Interviewer: The target is the Ecp2 effector protein domain-containing protein from Pseudocercospora.

Target sequence: MQLSITTLSAILAALASHPALVAANGCYSGGETWGQVADAGTIAAARETFCNNNAGDFAADQTKSSCANFDSGNSINWSVHINGVGTTLLSSDCVAALTIEINACEHGSEQDHGRFHYKADPNAGKCP

Starting binder: QDELEIMKQFFLEKIKNGNVEEALEFFKDKIKSYVENGKFTEEKREQKRELFEEVFGEHLDDEYFEELVEKVLEEHKKNQ

Folding the sequences together gives this model.
Amino acid sequence: MQLSITTLSAILAALASHPALVAANGCYSGGETWGQVADAGTIAAARETFCNNNAGDFAADQTKSSCANFDSGNSINWSVHINGVGTTLLSSDCVAALTIEINACEHGSEQDHGRFHYKADPNAGKCP
Amino acid sequence: QDELEIMKQFFLEKIKNGNVEEALEFFKDKIKSYVENGKFTEEKREQKRELFEEVFGEHLDDEYFEELVEKVLEEHKKNQ
């Protein structure tokens, strides 16, 4: 008798380890690319600085956002919004989520990660 | 303008958390990038010296910065 149940379990476990592909529909279609704003190291530093400044306690449905200008003449808009009841956001969770948004789409993106909605948006020109 | 302030905050946070060597390595890598791309002008060097003094000045001096820059330039020549 063949025991196919164990092979099914291994396949399902492997599939569960991958993020849902449905989230890819959060890509912005236009605007600047990340490379048009700054080098990857500078963008990573900006992400960490945003998260360090904006993590912590969120009130219900609160949005924290910022826009930053870069030497390229271009900018990044960052945003984090909590869906529903307030809670505390760890800076490390913010960094992990925004890393996904930066790497997912060359023109930036927005997506829910857990209770929070994140935006990472490279833009032409300076902040308003 | 915001880029310089962002980088300053990034370095200061690393130092506050005891990650001075990581901050120095990142700072060195930024200079290396400017050198490799042909953008490490005298103006950029002075900008980086001022940033170094502001962020690392309680730990390291200008002589350290000059040695760091010379090592980056020397490594670039060897990889030509």
């Amino acid at each position: 008798m063949q025991l196919s149940i164990t092979t099914l379990s291994a396949i399902l476990a492997a599939l569960a380890s991958h993020p849902a592909l449905v989230a890819a529909n959060g890509c912005y279609s236009g605007g600047e690319t990340w490379g048009q704003v700054a080098d990857a190291g500078t963008i990573a530093a900006a992400r960490e600085t945003f998260c360090n400044n904006n993590a912590g306690d969120f009130a219900a449905d609160q949005t924290k956002s910022s826009c930053a200008n870069f030497d390229s003449g271009n900018s990044i808009n960052w945003s984090v919004h909590i869906n529903g009841v307030g809670t505390t956001l760890l800076s490390s969770d913010c960094v992990a989520a925004l890393t996904i948004e930066i790497n997912a789409c060359e023109h930036g993106s927005e997506q829910d990660h857990g209770r929070f909605h994140y935006k990472a948006d490279p833009n032409a020109g300076k902040c308003p | 303008q915001d880029e310089l302030e962002i980088m300053k905050q990034f370095f200061l946070e690393k130092i506050k958390n005891g990650n001075v060597e990581e901050a120095l390595e990142f700072f060195k890598d930024k200079i290396k990038s400017y050198v490799e791309n042909g953008k490490f002008t005298e103006e950029k060097r002075e900008q980086k010296r001022e940033l170094f003094e502001e962020v690392f000045g309680e730990h390291l001096d200008d002589e350290y910065f000059e040695e760091l820059v010379e090592k980056v330039l020397e490594e670039h020549k060897k990889n030509q």

Designer: Every structure and effect on binding here is computed, not measured.

Interviewer: The first step pairs D2E with F10L. The binder's Asp2 touches the target's Ala68 and Asn69, and its Phe10 rests on Ala45 and Glu48. Does the pair favour binding?

Designer: The prediction disfavours it, so the start remains the working design. Glu2 keeps Asn69 but loses Ala68, while Leu10 touches the same residues as before. Either substitution could be responsible.

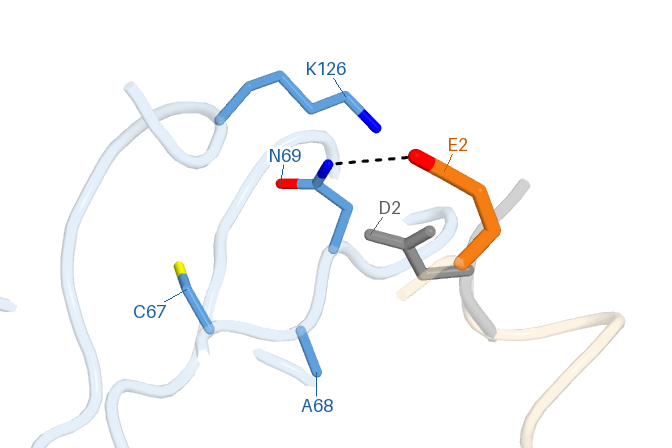
D2E near target Ala68 and Asn69, with the old side chain gray, the new one orange and target residues blue. Here and below, any dashes link polar atoms that lie close in one sampled model; the text follows the consensus of the predictions, so the two can differ.

Interviewer: Next come E3R and K44I. Binder Glu3 lies against target Thr42, Phe70 and Asp71 and hydrogen-bonds to the backbone of Asn69 and Asp71, which Lys44 only grazes. Would these hurt the grip?

Designer: Yes, predicted binding weakens sharply. No reliable pose emerges, although a positive charge near Asp71 might seem attractive.

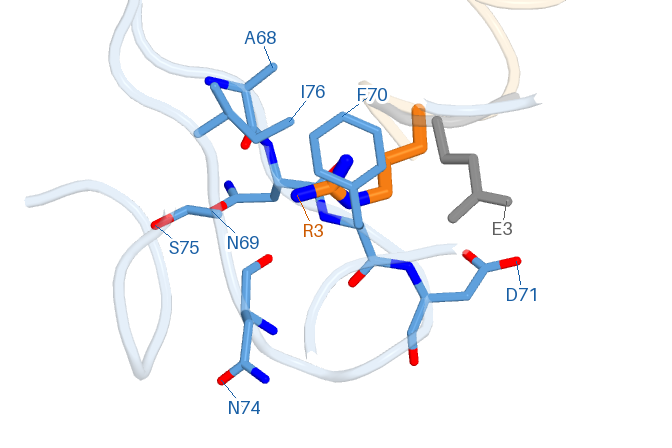
E3R overlaid on the earlier pose, near target Asn69, Phe70 and Asp71.

Interviewer: Does E3K with Q9M enhance binding? Besides Glu3, this replaces binder Gln9, which touches target Thr49 and hydrogen-bonds to Asn53.

Designer: No, modelled binding falls steeply. The placement is again uncertain, and methionine lacks the amide to reproduce Gln9's bond.

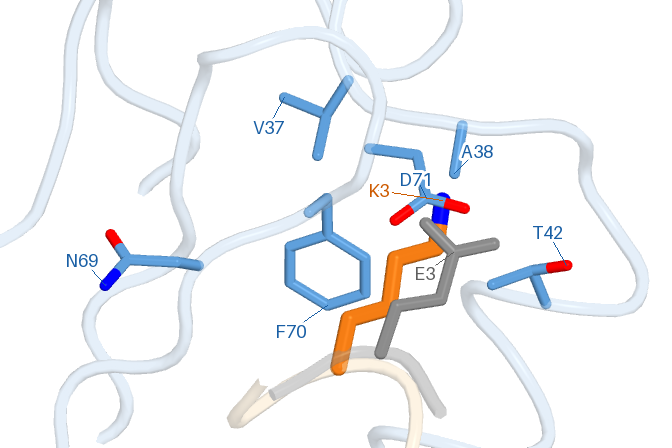
E3K overlaid on the earlier pose, near target Thr42, Phe70 and Asp71.

Interviewer: Do E3M and I6F make a better binder? Ile6 sits against target Ala46, Thr49 and Phe70, the last shared with Glu3.

Designer: No, a far worse one is predicted. There is no trustworthy pose to inspect, though phenylalanine may be too bulky here.

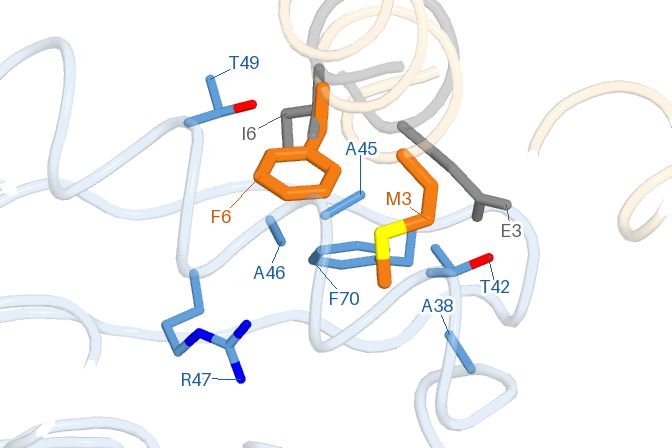
E3M and I6F overlaid on the earlier pose, near target Thr42, Ala46, Thr49 and Phe70.

Interviewer: How do E3P and I6T, at those same positions beside target Phe70, affect binding?

Designer: They are strongly disfavoured in the prediction, and the binder finds no convincing position. Proline has no backbone hydrogen to donate. These failures to dock all replace Glu3, suggesting it matters, but none changes it alone.

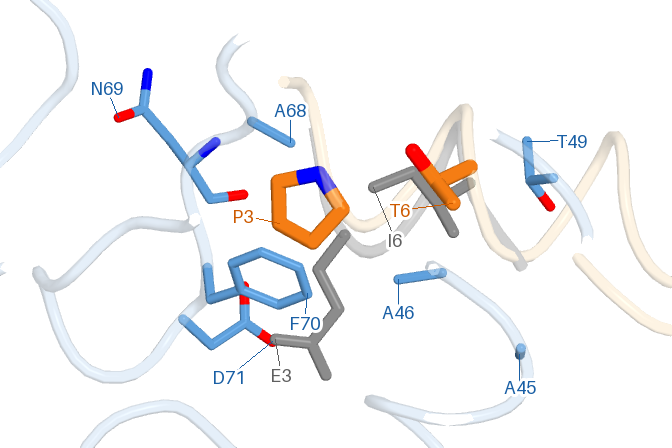
E3P and I6T overlaid on the earlier pose, near target Thr49, Asn69 and Phe70.

Interviewer: Binder Lys39 sits in a loop without lasting target contact. Would K39R loosen the grip?

Designer: No, binding is expected to hold steady. Arginine keeps the charge and stays clear of the target too. The working design is unchanged.

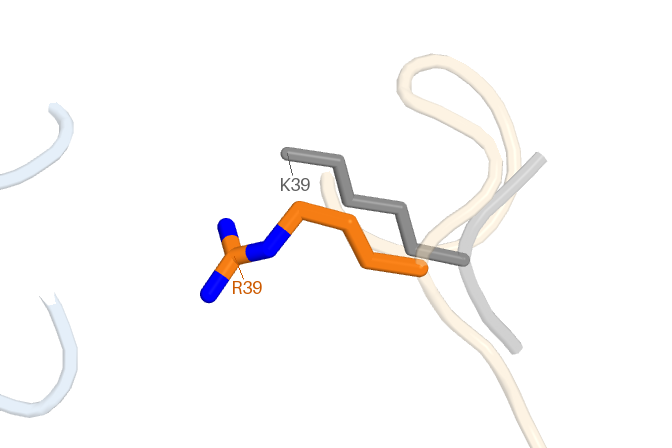
K39R, with no target residue close enough to draw.

Interviewer: Binder Glu13 brushes target Asn52, while Lys30 forms a salt bridge with Asp39 and a hydrogen bond with Thr42. Do E13H and K30I enhance binding?

Designer: No, predicted binding is about the same, so neither is kept. His13 hydrogen-bonds to Asn52 and Ile30 settles against Gly41, perhaps offsetting the loss of lysine's bonds.

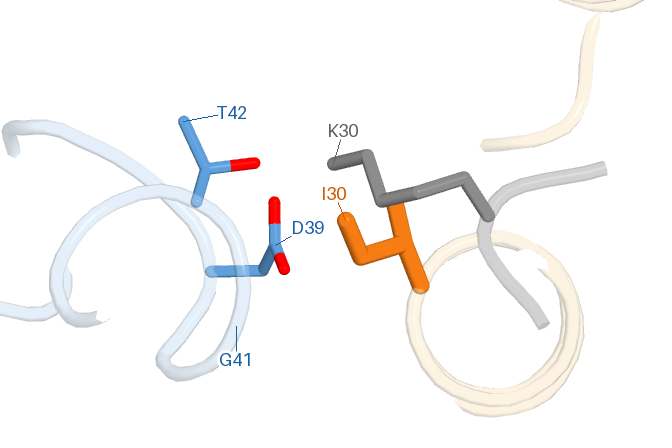
K30I near target Asp39, Gly41 and Thr42.

Interviewer: Binder Gln1 just reaches target Asp71, close to Glu3's contacts with Thr42 and Phe70. Do Q1R and E3D make a better binder?

Designer: No, a worse one, as modelled, despite a salt bridge from Arg1 to Asp71. Asp3 keeps the backbone bonds but no longer rests on Thr42 or Asp71, and binder Ile6 leaves Phe70. Glutamate's extra length may matter.

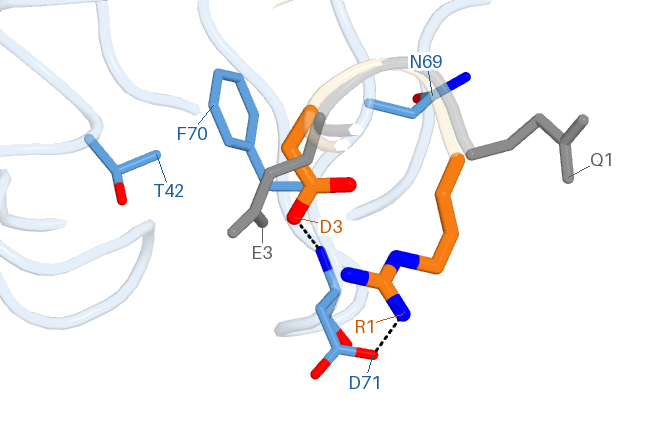
E3D and Q1R near target Thr42, Asn69, Phe70 and Asp71.

Interviewer: Is D2F alone favourable? It replaces the aspartate touching target Ala68 and bonding to Asn69's backbone.

Designer: It is predicted to disfavour binding. Phe2 touches only Asn69, without the hydrogen bond, and binder Met7 loses target Thr42. A large ring may fit this strand poorly.

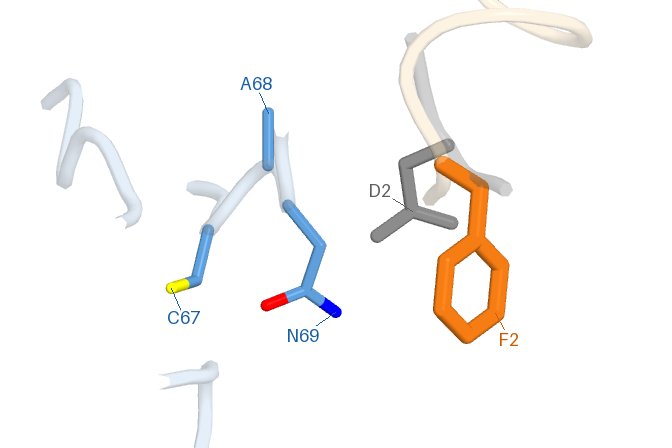
D2F near target Cys67, Ala68 and Asn69.

Interviewer: Would Q1M, replacing the glutamine that skims target Asp71, hurt the grip?

Designer: No, it improves predicted binding and joins the working design. Met1 makes a backbone-to-backbone hydrogen bond with target Asn69 as Asp2 lets go, and binder Tyr34 bonds to Asp71. Similar bonds appear in weaker variants, so the contacts don't fully explain the gain.

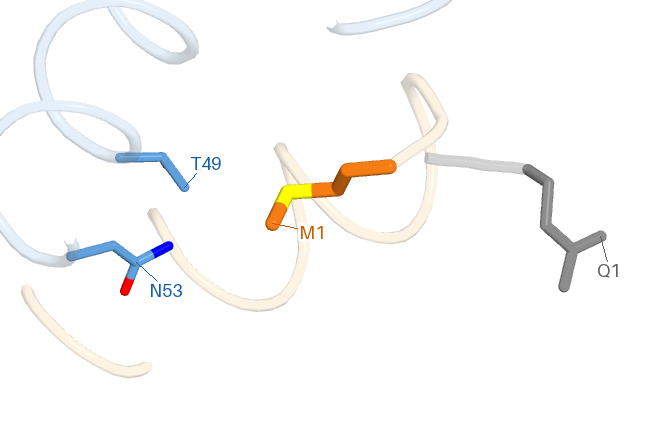
Q1M, with the old binder overlaid on the new pose and target Thr49 and Asn53 drawn.

Interviewer: Binder Ile6 now touches target Ala46 and Phe70, and Tyr34 bonds to Asp71. Do I6V and Y34Q enhance binding?

Designer: No, computed binding is essentially unaltered, and both are set aside. Val6 keeps Ala46 and its backbone bond to Thr49 but loses Phe70, while Gln34 makes no stable contact. The lost contacts seem dispensable here.

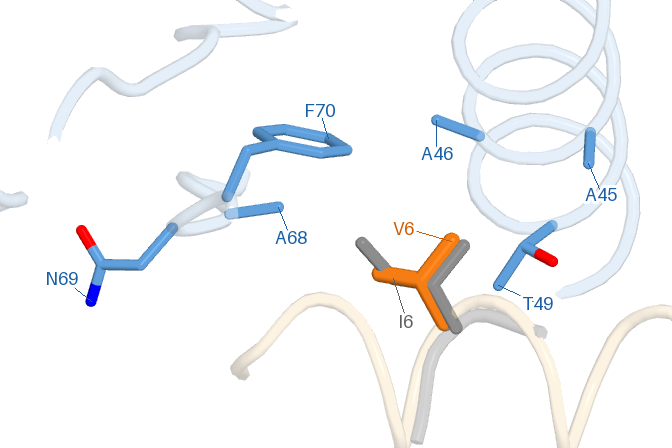
I6V near target Ala46, Thr49 and Phe70.

Interviewer: Do M7I and K30T make a better binder? Met7 rests on target Ala45, and Lys30 holds Asp39 and Thr42.

Designer: No, the prediction is worse. The binder shifts to another pose, with Ile7 against target Ala96, Thr99 and Ile100, and Thr30 against Ile100. The pair may weaken its hold on the original site.

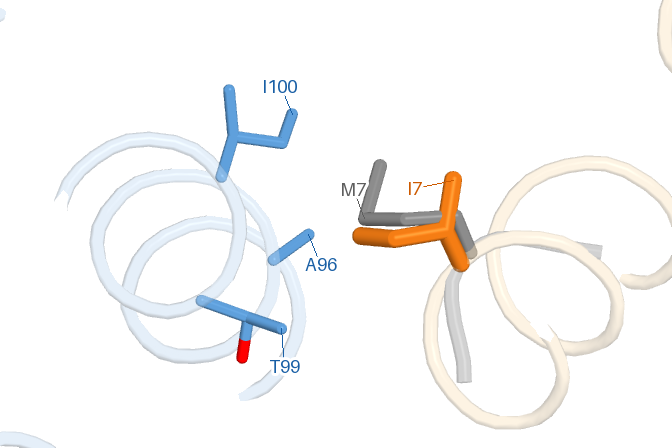
M7I, with the old binder overlaid on the new pose, near target Ala96, Thr99 and Ile100.

Interviewer: And does K30T alone, replacing that partner of target Asp39 and Thr42, favour binding?

Designer: It disfavours binding in the model. Threonine, short and uncharged, makes no lasting contact. Lysine's bonds probably help, and nothing appears to compensate here as it may have with E13H and K30I.

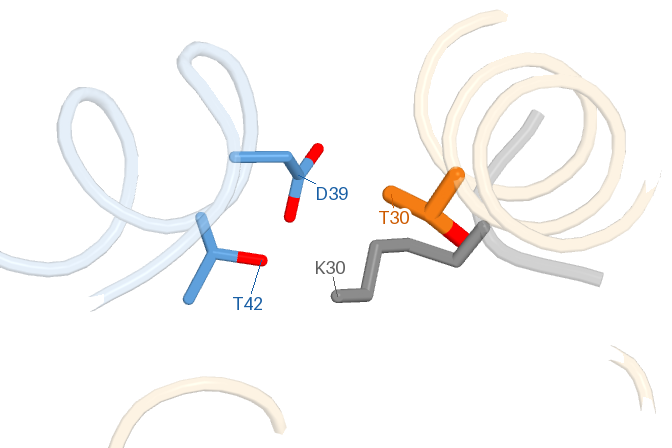
K30T near target Asp39 and Thr42.

Interviewer: Would I6V with S33V hurt the grip? Binder Ile6 lies on target Ala46 and Phe70, while Ser33 has no regular partner.

Designer: No, the predicted grip improves, and both enter the working design. Val6 keeps Ala46 and Val33 leans on target Asp39. Binder Met7 regains Thr42, and Phe10's backbone bonds to Thr49. The helices may seat more snugly, but neither valine can be credited alone.

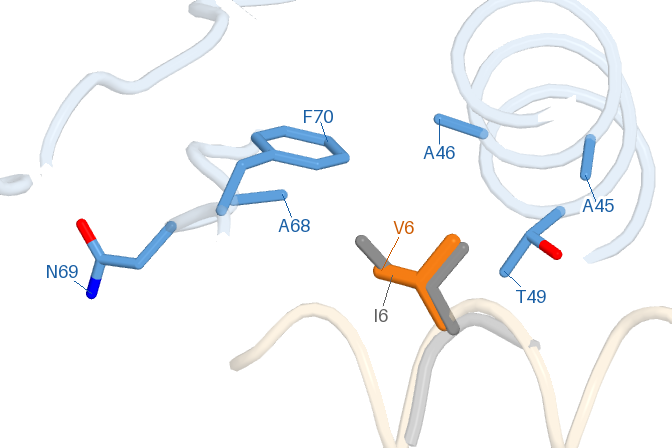
I6V near target Ala45, Ala46, Thr49 and Phe70.

Interviewer: Do F10H and K39R enhance binding? Binder Phe10 covers target Ala45 and Glu48 and has that bond to Thr49, while Lys39 remains unengaged.

Designer: No, they greatly reduce predicted binding. His10 keeps Ala45 and Glu48 but loses the Thr49 bond. Since K39R was neutral earlier, histidine is the likelier cause.

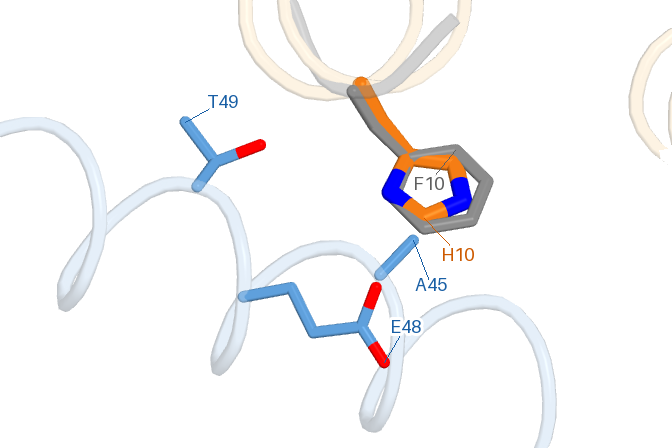
F10H near target Ala45, Glu48 and Thr49.

Interviewer: Does F10H make a better binder alongside K28R, whose lysine has no persistent target contact?

Designer: No, a worse one is expected. Arg28 stays unengaged. His10 hydrogen-bonds to target Glu48, but that apparently cannot replace a larger, nonpolar ring.

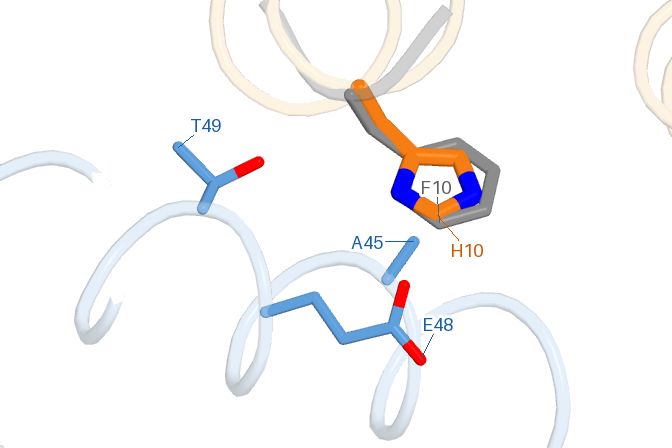
F10H near target Ala45, Glu48 and Thr49.

Interviewer: How does F10H fare with M7I, replacing the methionine that spans target Thr42 and Ala45?

Designer: Binding is heavily disfavoured in the prediction. His10 again bonds to Glu48, while Ile7 touches only Thr42. Branched isoleucine may lack the reach to cover Ala45 too.

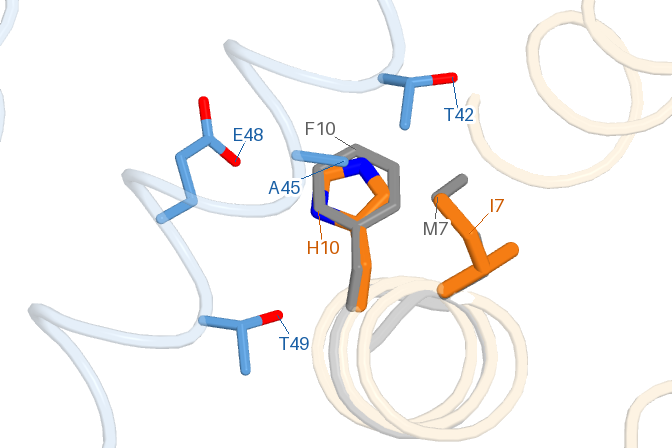
F10H and M7I near target Thr42, Ala45, Glu48 and Thr49.

Interviewer: Would F10H with Y34K, replacing the tyrosine bonded to target Asp71, hurt the grip?

Designer: Yes, modelled binding is much weaker. Lys34 forms a salt bridge with Asp71, but His10 touches only Ala45, and binder Val33 leaves Asp39. Every His10 variant loses the Thr49 bond and fares worse, which points to keeping phenylalanine.

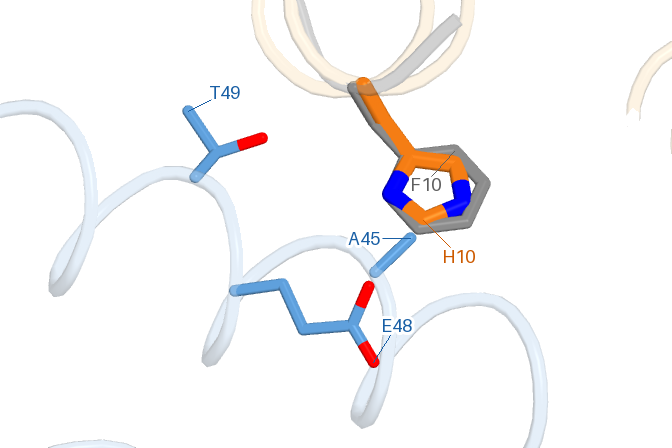
F10H near target Ala45, Glu48 and Thr49.

Interviewer: Which design is best overall?

Designer: The one carrying Q1M, I6V and S33V. Its predicted binding is far better than the start's, and its interface is modelled with confidence.

Final binder: MDELEVMKQFFLEKIKNGNVEEALEFFKDKIKVYVENGKFTEEKREQKRELFEEVFGEHLDDEYFEELVEKVLEEHKKNQ

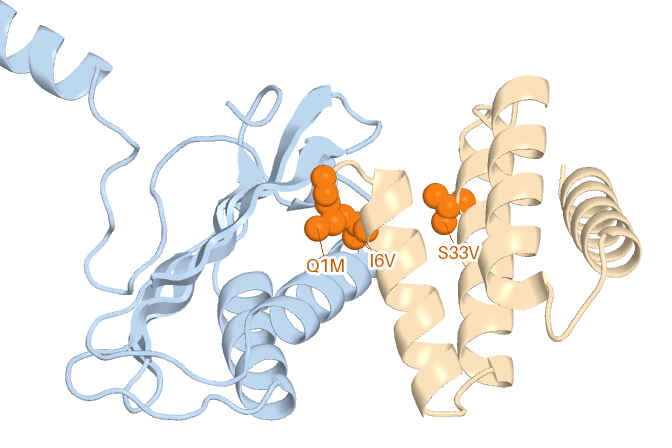
The final complex, with the target pale blue, the binder pale orange and side chains that differ from the start as orange spheres.

Interviewer: What does this target want from a binder?

Designer: The predictions favour a binder whose tip, with Met1 and Glu3, pairs with the backbone of target Asn69. Glutamate is preferred at position 3 despite the nearby negative Asp71, though it was never changed alone.

Along the binder's first helix, they favour nonpolar side chains against the target's helix: valine or isoleucine at 6 on Ala46, methionine at 7 on Thr42 and Ala45, and phenylalanine at 10 on Ala45 and Glu48. Polar residues border these, with binder Gln9 bonding to Asn53 and Lys14 pairing with Glu48.

On the second helix, binder Phe26 covers target Gly41 and Ala45, while Lys30 and Val33 meet Asp39. Tyr34, along with Lys44 from the third helix, reaches Asp71, although the tyrosine appears replaceable.

The predictions discourage phenylalanine at 2 and threonine at 30 and, on evidence from paired substitutions, replacing Glu3 or using isoleucine at 7 or histidine at 10. Variants that add a salt bridge to Asp71 while losing close packing are predicted to bind worse.